Side-chain changes in a nanobody against a Bradyrhizobium neutral endopeptidase

The site on this Bradyrhizobium neutral endopeptidase posed a mixed chemical problem. Hydrophobic side chains from a helix lay beside a strand with backbone groups available for hydrogen bonding, and both acidic and basic residues bordered them. A binder had to cover the greasy surface while accommodating the polar groups around it. All structures and binding effects described here were computed, and none was measured.

Target sequence, possibly one domain of the enzyme: MSDPVSTIFEKASVKQGTEMTEAILSIDAFIEGNNQRAPLQIIVFAPERTDQSEYACLVRAPSLLGPDKLIYGIDQEQAKSLAIGFVKRLLKDKRLVDGSGKALKF

Starting nanobody: QVQLQESGGGLVQAGGSLTLSCAVSGLTFDDYTMGWFRQAPGKEREFVAAIPPIDDDTYYTDSVKGRFTISRDNAKNTVFLQMNSLKPEDTAVYYCAAIYGNAPGAATLEDPYDYWGQGTQVTVSS

A model of the two together, with the target as the first chain:
């Protein structure tokens, strides 16, 4: 994919409460199946250091996960890579579409 | 449809050994840190051991260091706890648990774990 899709952003700012927070992935799309489209929102936040000498990315995907999920790694790059991989696995075998029904590739 | 199934518990005399197994299905095993916890009657469930998915480091609570060994077989989606030199205070229900990612610190805490087994009883008689 040479250009970003408007419903999938890498390196975006998102609102968290009253403040903007850096995200490394933002998906605002739909999952299509059984002649219906269910809304899908996924945000992966930038890695932050934890108290246990590790980093974590928060993954928000209410329709797929319910509560937010922390994805841990031993450094920032591993936490990012594992968090992106986690989202790819959540979306494996799902048909992702935009508001017009056009297929999105992630 | 994630399932964690412990086995290998039982009655053993002090000084003896047991190997616990936890068969895991419904998840990408290679991406998970696996942990063992235990709960003795009337006590809080406590961390025992953990093994991350992608490095060789293993973690143990102090009371089991040198006696217990955690290991994993990614081809069989199974995590093991070898328990040697068992003591009466090791008597507990042992639970396996899984958390996505490489979490050396968080793996010692109960709350971050996403999936839990039903437990297997270990009873160490004097």
């Amino acid at each position: 994919m040479s250009d970003p899709v408007s419903t999938i952003f890498e390196k975006a700012s998102v609102k968290q409460g009253t403040e903007m927070t850096e995200a490394i992935l933002s998906i605002d799309a739909f999952i299509e199946g059984n002649n219906q489209r269910a809304p899908l929102q996924i945000i992966v936040f930038a890695p932050e250091r934890t108290d246990q000498s590790e980093y974590a990315c928060l993954v928000r995907a209410p329709s797929l996960l319910g509560p937010d999920k922390l994805i841990y790694g031993i450094d920032q790059e591993q936490a990012k890579s594992l968090a992106i991989g986690f989202v790819k696995r959540l979306l494996k075998d799902k048909r992702l579409v935009d508001g017009s029904g056009k297929a999105l590739k992630f | 449809q994630v399932q964690l199934q412990e086995s290998g518990g039982g009655l053993v005399q002090a000084g003896g050994s047991l190997t616990l197994s936890c068969a895991v299905s419904g998840l990408t095993f290679d991406d998970y840190t696996m942990g063992w916890f235990r709960q003795a009657p009337g006590k809080e469930r406590e961390f025992v051991a953990a093994i991350p998915p992608i490095d060789d480091d293993t973690y143990y609570t102090d009371s089991v260091k040198g006696r217990f060994t955690i290991s994993r077989d990614n081809a069989k989606n199974t995590v093991f706890l070898q328990m040697n030199s068992l003591k009466p205070e090791d008597t507990a229900v042992y639970y396996c648990a899984a958390i996505y990612g490489n979490a050396p610190g968080a793996a010692t805490l109960e709350d971050p774990y996403d999936y839990w087994g039903q437990g297997t009883q270990v009873t160490v008689s004097s």

Residues were numbered sequentially along each chain, without an antibody numbering scheme. The starting nanobody engaged the target mainly through CDR3, with some contact from CDR1. Each candidate was made from the best design so far, called the parent, and compared with it.

The first candidate carried Gly105Asp in CDR3, where the glycine backbone had hydrogen bonded to target Glu54. Computed binding went down sharply, and the parent was kept. No reliable bound arrangement emerged, although repulsion between the new carboxylate and the target's nearby acidic residues was a plausible cause.

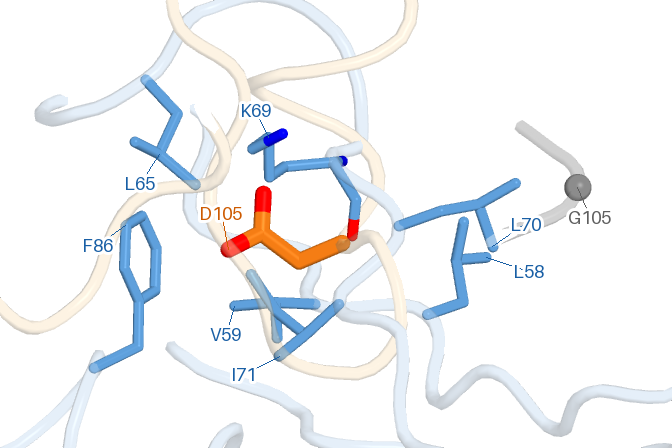
Gly105Asp laid onto the parent's pose, with target residues including Lys69, Ile71 and Phe86; in close-ups the old side chain is gray, the new one orange and the target blue. Here and below, any dashes link polar atoms that lie close in one sampled model; the discussion ignores those that don't recur across predictions.

Pro112Arg replaced a CDR3 proline that had only grazed target Tyr72. This candidate was predicted to bind more tightly and became the parent. The arginine hydrogen bonded to Tyr72, suggesting that a long polar side chain could reach a partner that the compact proline could not use.

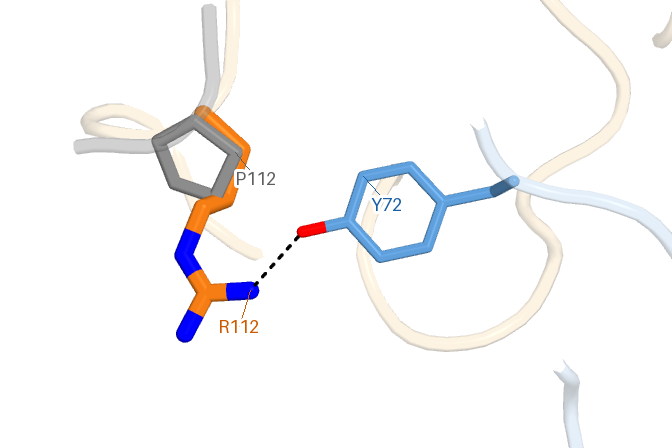
Pro112Arg with target Tyr72.

Thr28Glu, Asn102Tyr, Gly105Asn and Arg112Met were made together. In CDR1, Thr28 had rested against target Arg89. In CDR3, Asn102 had paired its backbone with target Tyr72 and Gly73 while both contacting and hydrogen bonding to target Gln78. Gly105 and Arg112 had hydrogen bonded to target Glu54 and Tyr72, respectively. The combination was predicted to be highly damaging and was discarded. The complex could not be modelled with confidence, and with several polar contacts disturbed at once, no single change could be blamed.

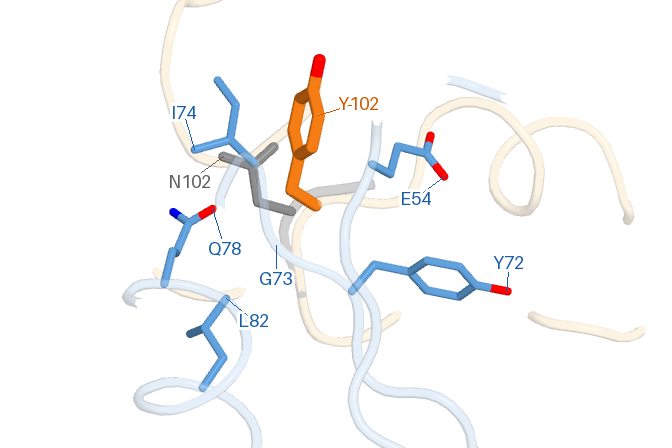
Asn102Tyr with target residues including Tyr72, Gly73 and Gln78.

Thr28Ser removed a methyl group from the CDR1 residue lying against target Arg89. It was predicted to be tolerated, with no clear gain, so threonine stayed. Serine kept the contact and added a hydrogen bond to Arg89, which apparently counted for little, perhaps because water competed for it.

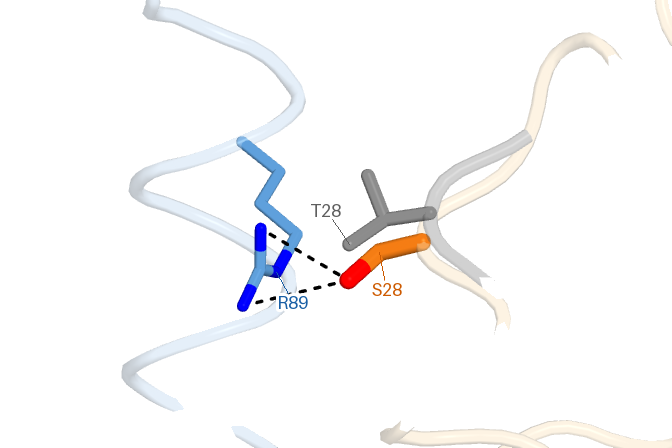
Thr28Ser with target Arg89.

Pro52Ile altered a CDR2 residue that had no persistent contact with the target. The candidate was expected to be a weaker binder and was dropped. Isoleucine made no lasting contact either, but binder Asp31 lost its salt bridge to target Arg89, and binder Pro104 left target Ile74. The backbone partner of binder Tyr100 also switched from target Phe86 to Leu82. The effect seemed indirect, possibly a shift in how the loops sat.

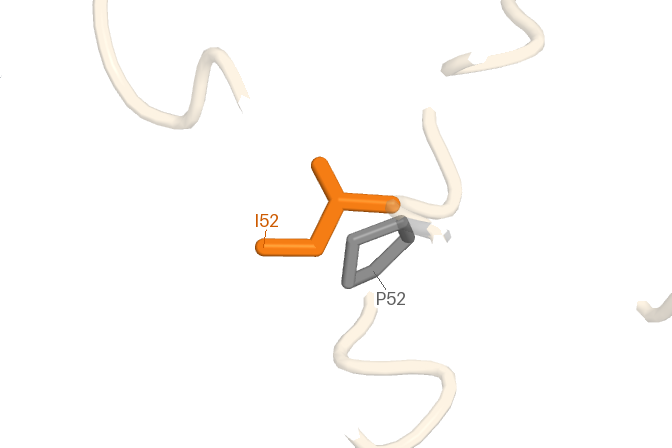
Pro52Ile, with no target residue close enough to be drawn.

Also in CDR2, Ile54Phe changed a side chain that had just brushed Gln78 and Leu82 on the target helix. Computed binding went up, and the change was carried forward. Phenylalanine settled against both residues, so its larger, flat ring probably covered surface that isoleucine had left exposed.

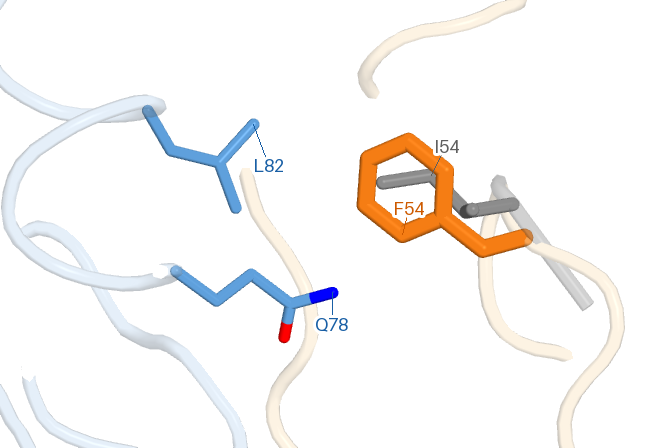
Ile54Phe with target Gln78 and Leu82.

Tyr100Phe removed the hydroxyl from a CDR3 tyrosine that had nestled against target Ile71, Leu82 and Phe86 and hydrogen bonded to the Phe86 backbone. The prediction was for weaker binding, and tyrosine was retained. Phenylalanine preserved the hydrophobic contacts but lacked the hydrogen bond, which pointed to the hydroxyl as a useful anchor for the ring.

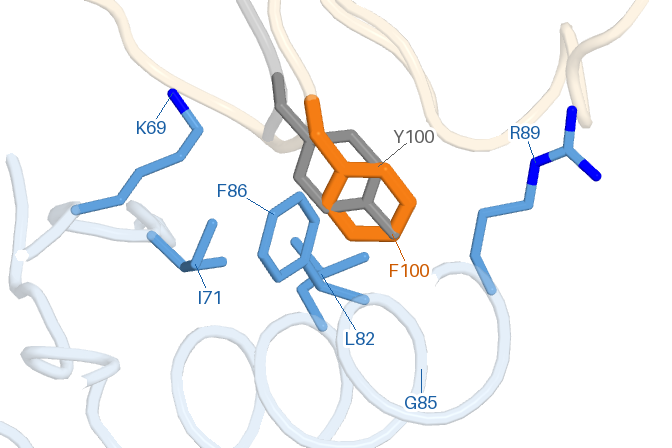
Tyr100Phe with target residues including Ile71, Leu82 and Phe86.

Asp30Ser removed a charge from a CDR1 position with no regular target partner. Computed binding was essentially unchanged, and the parent stood. Serine found no partner either, consistent with a position outside the interface.

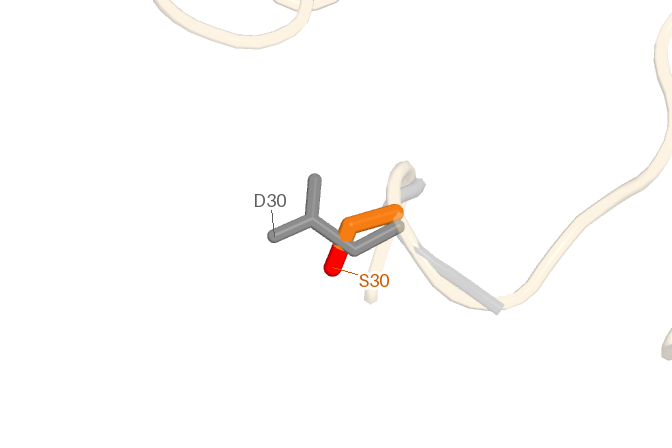
Asp30Ser, with no target residue near enough to be shown.

Tyr100Asp put a short acid in place of the ring that had contacted target Ile71, Leu82 and Phe86. This candidate was expected to be a much weaker binder and was set aside. It gave no dependable model of the complex. The likely costs were the loss of aromatic packing and the placement of a charge against hydrophobic side chains.

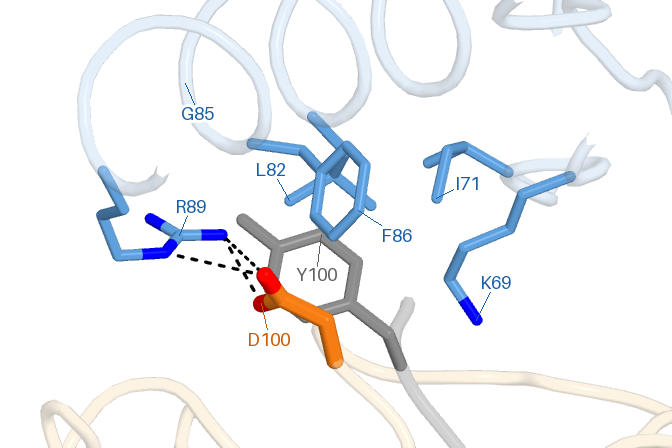
Tyr100Asp with target residues including Ile71, Leu82 and Phe86.

Next along CDR3, Gly101Met added a side chain where glycine had lightly touched target Tyr72 and Leu82. The change was predicted to be severely damaging, so glycine remained. The nanobody could not be placed reliably. There may have been no room for methionine, or the loop may have needed a backbone conformation that glycine adopts more easily.

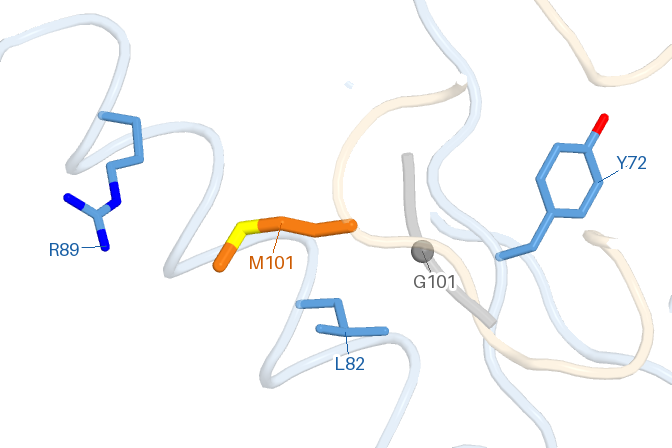
Gly101Met with target Tyr72, Leu82 and Arg89.

Gly105Arg returned to the CDR3 glycine whose backbone had bonded to target Glu54. The result was expected to be a stronger binder and became the parent. Arginine kept the backbone hydrogen bond and lay against target Asp51. Set beside the aspartate result, this suggested that the position had room for a side chain and that its acidic surroundings favored positive charge.

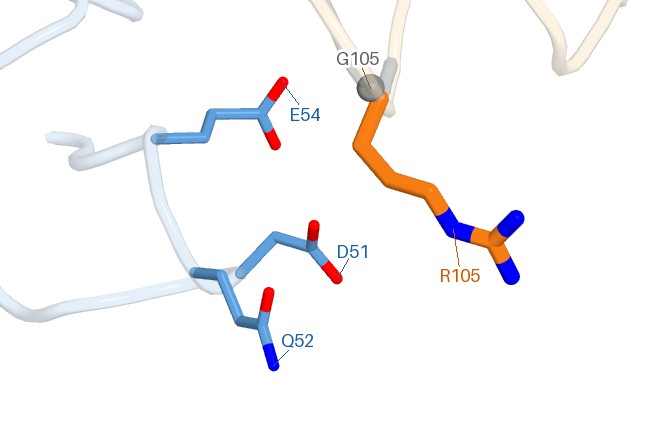
Gly105Arg with target Asp51, Gln52 and Glu54.

Phe54Leu replaced the CDR2 ring, which in this parent rested on target Leu82. Computed binding went down, and phenylalanine was kept. Leucine held no consistent contact with the target. Since isoleucine had also done less well, hydrophobicity alone seemed insufficient without the ring's reach and breadth.

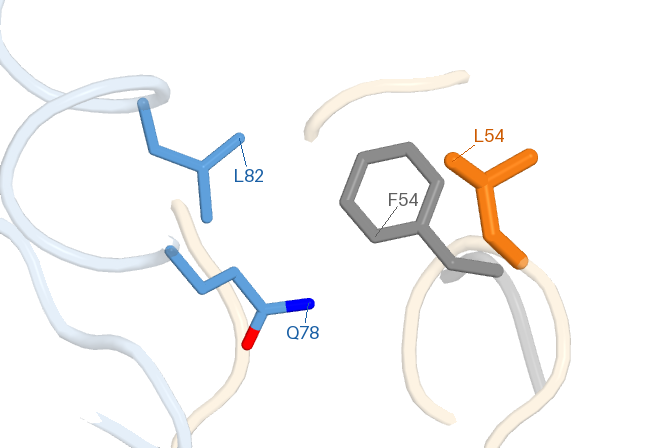
Phe54Leu with target Gln78 and Leu82.

In CDR1, Asp31Leu replaced the salt-bridge partner of target Arg89. It was predicted to be tolerated but offered no advantage, and the parent was unchanged. Leucine only skimmed target Leu82. Elsewhere, binder Arg105 gained a salt bridge to target Asp51 and contact with target Glu54, which binder Pro104 stopped touching. Either the original salt bridge was worth little or these adjustments made up for it.

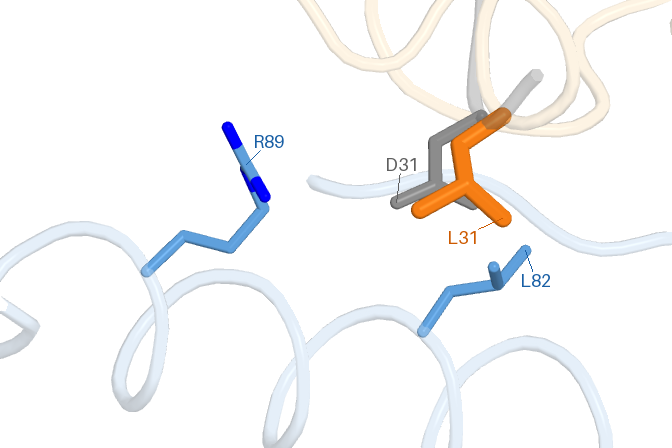
Asp31Leu with target Leu82 and Arg89.

Tyr100Phe was tried again, now in the parent containing Arg105. Here the tyrosine had contacted target Ile71, Leu82 and Phe86 and hydrogen bonded to the backbone at Leu82 and Phe86. The candidate was predicted to bind far more weakly and was not kept. The ring held its contacts and also touched target Arg89, but the hydrogen bonds were gone. Binder Asn102 also lost its backbone bond to target Gly73 and its packing against target Gln78, so the hydroxyl may have helped position the neighboring stretch of loop.

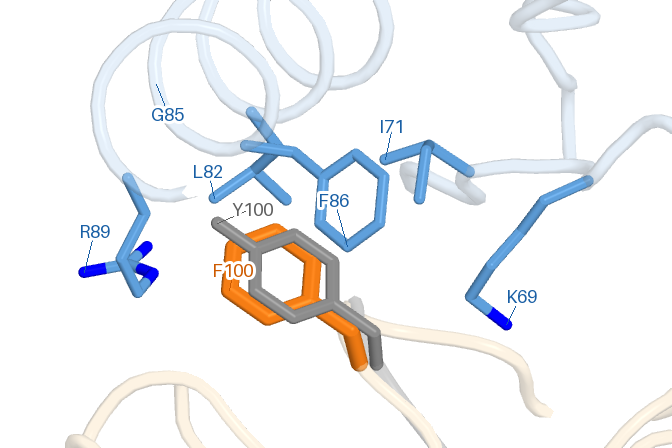
Tyr100Phe in the Arg105 parent, with target residues including Leu82, Phe86 and Arg89.

Arg105Lys exchanged the basic CDR3 residue that had touched target Asp51 and bonded through its backbone to target Glu54. Computed binding stayed about level, and arginine was retained. Lysine reproduced both interactions, implying that a long, positive side chain mattered more than arginine's particular head group.

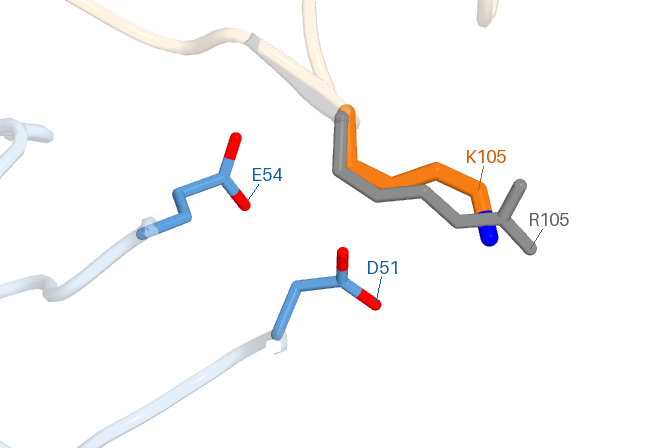
Arg105Lys with target Asp51 and Glu54.

Pro104Ser replaced a CDR3 proline lying against target Glu54 and Ile74. The change was predicted to be neutral and was not adopted. Serine hydrogen bonded to Glu54 through both backbone and side chain, while binder Asn102 lost its backbone bond to target Gly73. The new bonds may simply have offset that loss and the missing proline contacts.

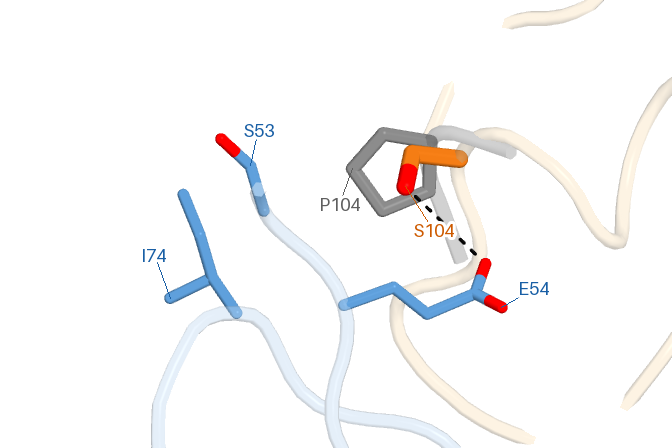
Pro104Ser with target Ser53, Glu54 and Ile74.

Tyr100Phe, Asn102Tyr, Arg105Tyr and Ala106Asp were combined in CDR3. Tyr100 had engaged target Ile71, Leu82 and Phe86, and Asn102 had bonded to target Tyr72, Gly73 and Gln78. Arg105 had touched target Asp51, Ala106 had rested on Tyr72, and both had made backbone bonds to target Glu54. Computed binding went down steeply, and the parent stayed. No trustworthy complex was obtained. Tyr100Phe had been damaging alone, and replacing a base and adding an acid near Glu54 may have compounded it, but the contributions could not be separated.

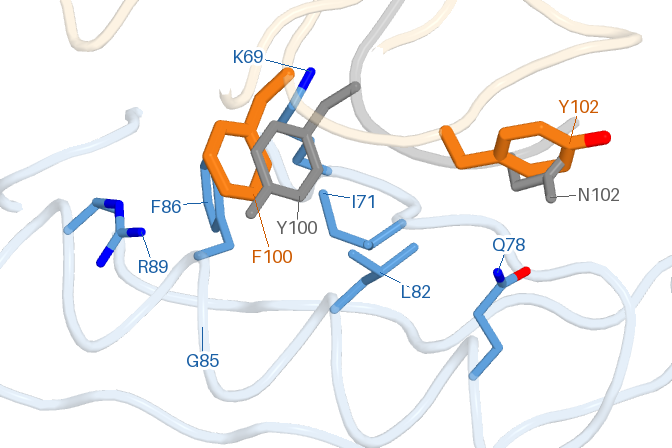
Tyr100Phe and Asn102Tyr with target residues including Gln78, Leu82 and Phe86.

Asp31Leu, Pro52Thr, Ile99Leu and Pro104Gly spanned all three CDRs. Asp31 had formed the salt bridge to target Arg89, and Pro52 had lacked a stable partner. Ile99 had rested on target Tyr72, and Pro104 on target Glu54 and Ile74. Together the changes were predicted to be advantageous, and all were carried forward. The new contacts were faint: Leu31 grazed target Leu82 and Arg89, Leu99 target Lys69, and Gly104 target Glu54, while Thr52 remained without a partner. Binder Arg112 gained packing against Tyr72. However, Asn102 lost its bond to target Gly73, Arg105 its contact with Asp51, and Ala106 its bond to Glu54. These contacts did not explain the improvement, and no one change could be credited.

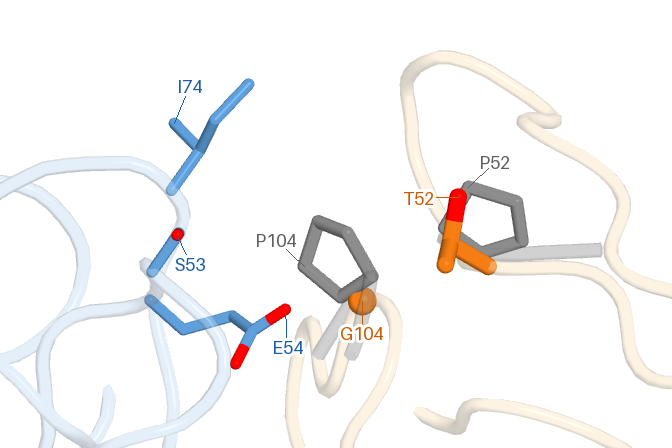
Pro104Gly and Pro52Thr with target Ser53, Glu54 and Ile74.

That candidate was the best overall. It had a confidently modelled interface and was predicted to bind far more tightly than the starting nanobody, from which it differed by Asp31Leu, Pro52Thr, Ile54Phe, Ile99Leu, Pro104Gly, Gly105Arg and Pro112Arg.

Final nanobody: QVQLQESGGGLVQAGGSLTLSCAVSGLTFDLYTMGWFRQAPGKEREFVAAITPFDDDTYYTDSVKGRFTISRDNAKNTVFLQMNSLKPEDTAVYYCAALYGNAGRAATLEDRYDYWGQGTQVTVSS

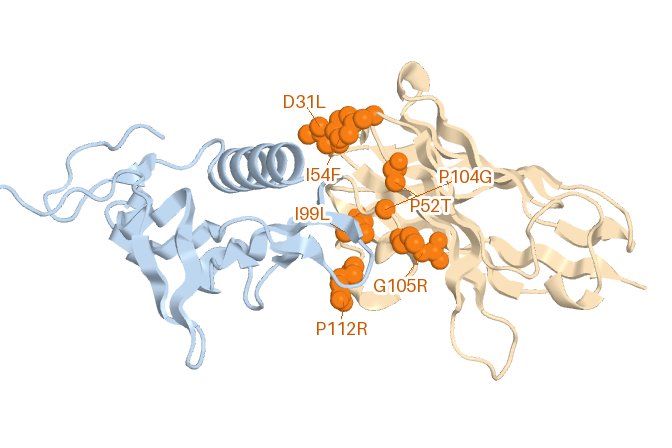
The whole final complex, with the target pale blue, the binder pale orange and the side chains that differ from the start as orange spheres.

Against the target's hydrophobic surface, the predictions favored aromatic side chains. Binder Tyr100 covered target Ile71, Leu82 and Phe86, with its hydroxyl bonded to the helix backbone, and binder Phe54 covered target Gln78 and Leu82. Toward the strands, they favored long basic residues: arginine or lysine at binder position 105 near target Asp51 and Glu54, and arginine at 112, which engaged target Tyr72 and the Lys69 backbone. Binder Asn102 bonded to Tyr72 and Gln78, Ala103 and Ala106 lay against Tyr72, and Asp114 formed a salt bridge with Lys69, though none of these was tested alone.

The predictions disfavored losing the Tyr100 hydroxyl, placing aspartate at binder position 100 or 105, giving Gly101 a bulky side chain, and using leucine or isoleucine at 54. Isoleucine at 52 was also unfavorable, despite lying away from the target. Binder positions 28, 30, 31 and 104 tolerated the single changes tried, and the extra hydrogen bonds at 28 and 104 brought no predicted gain.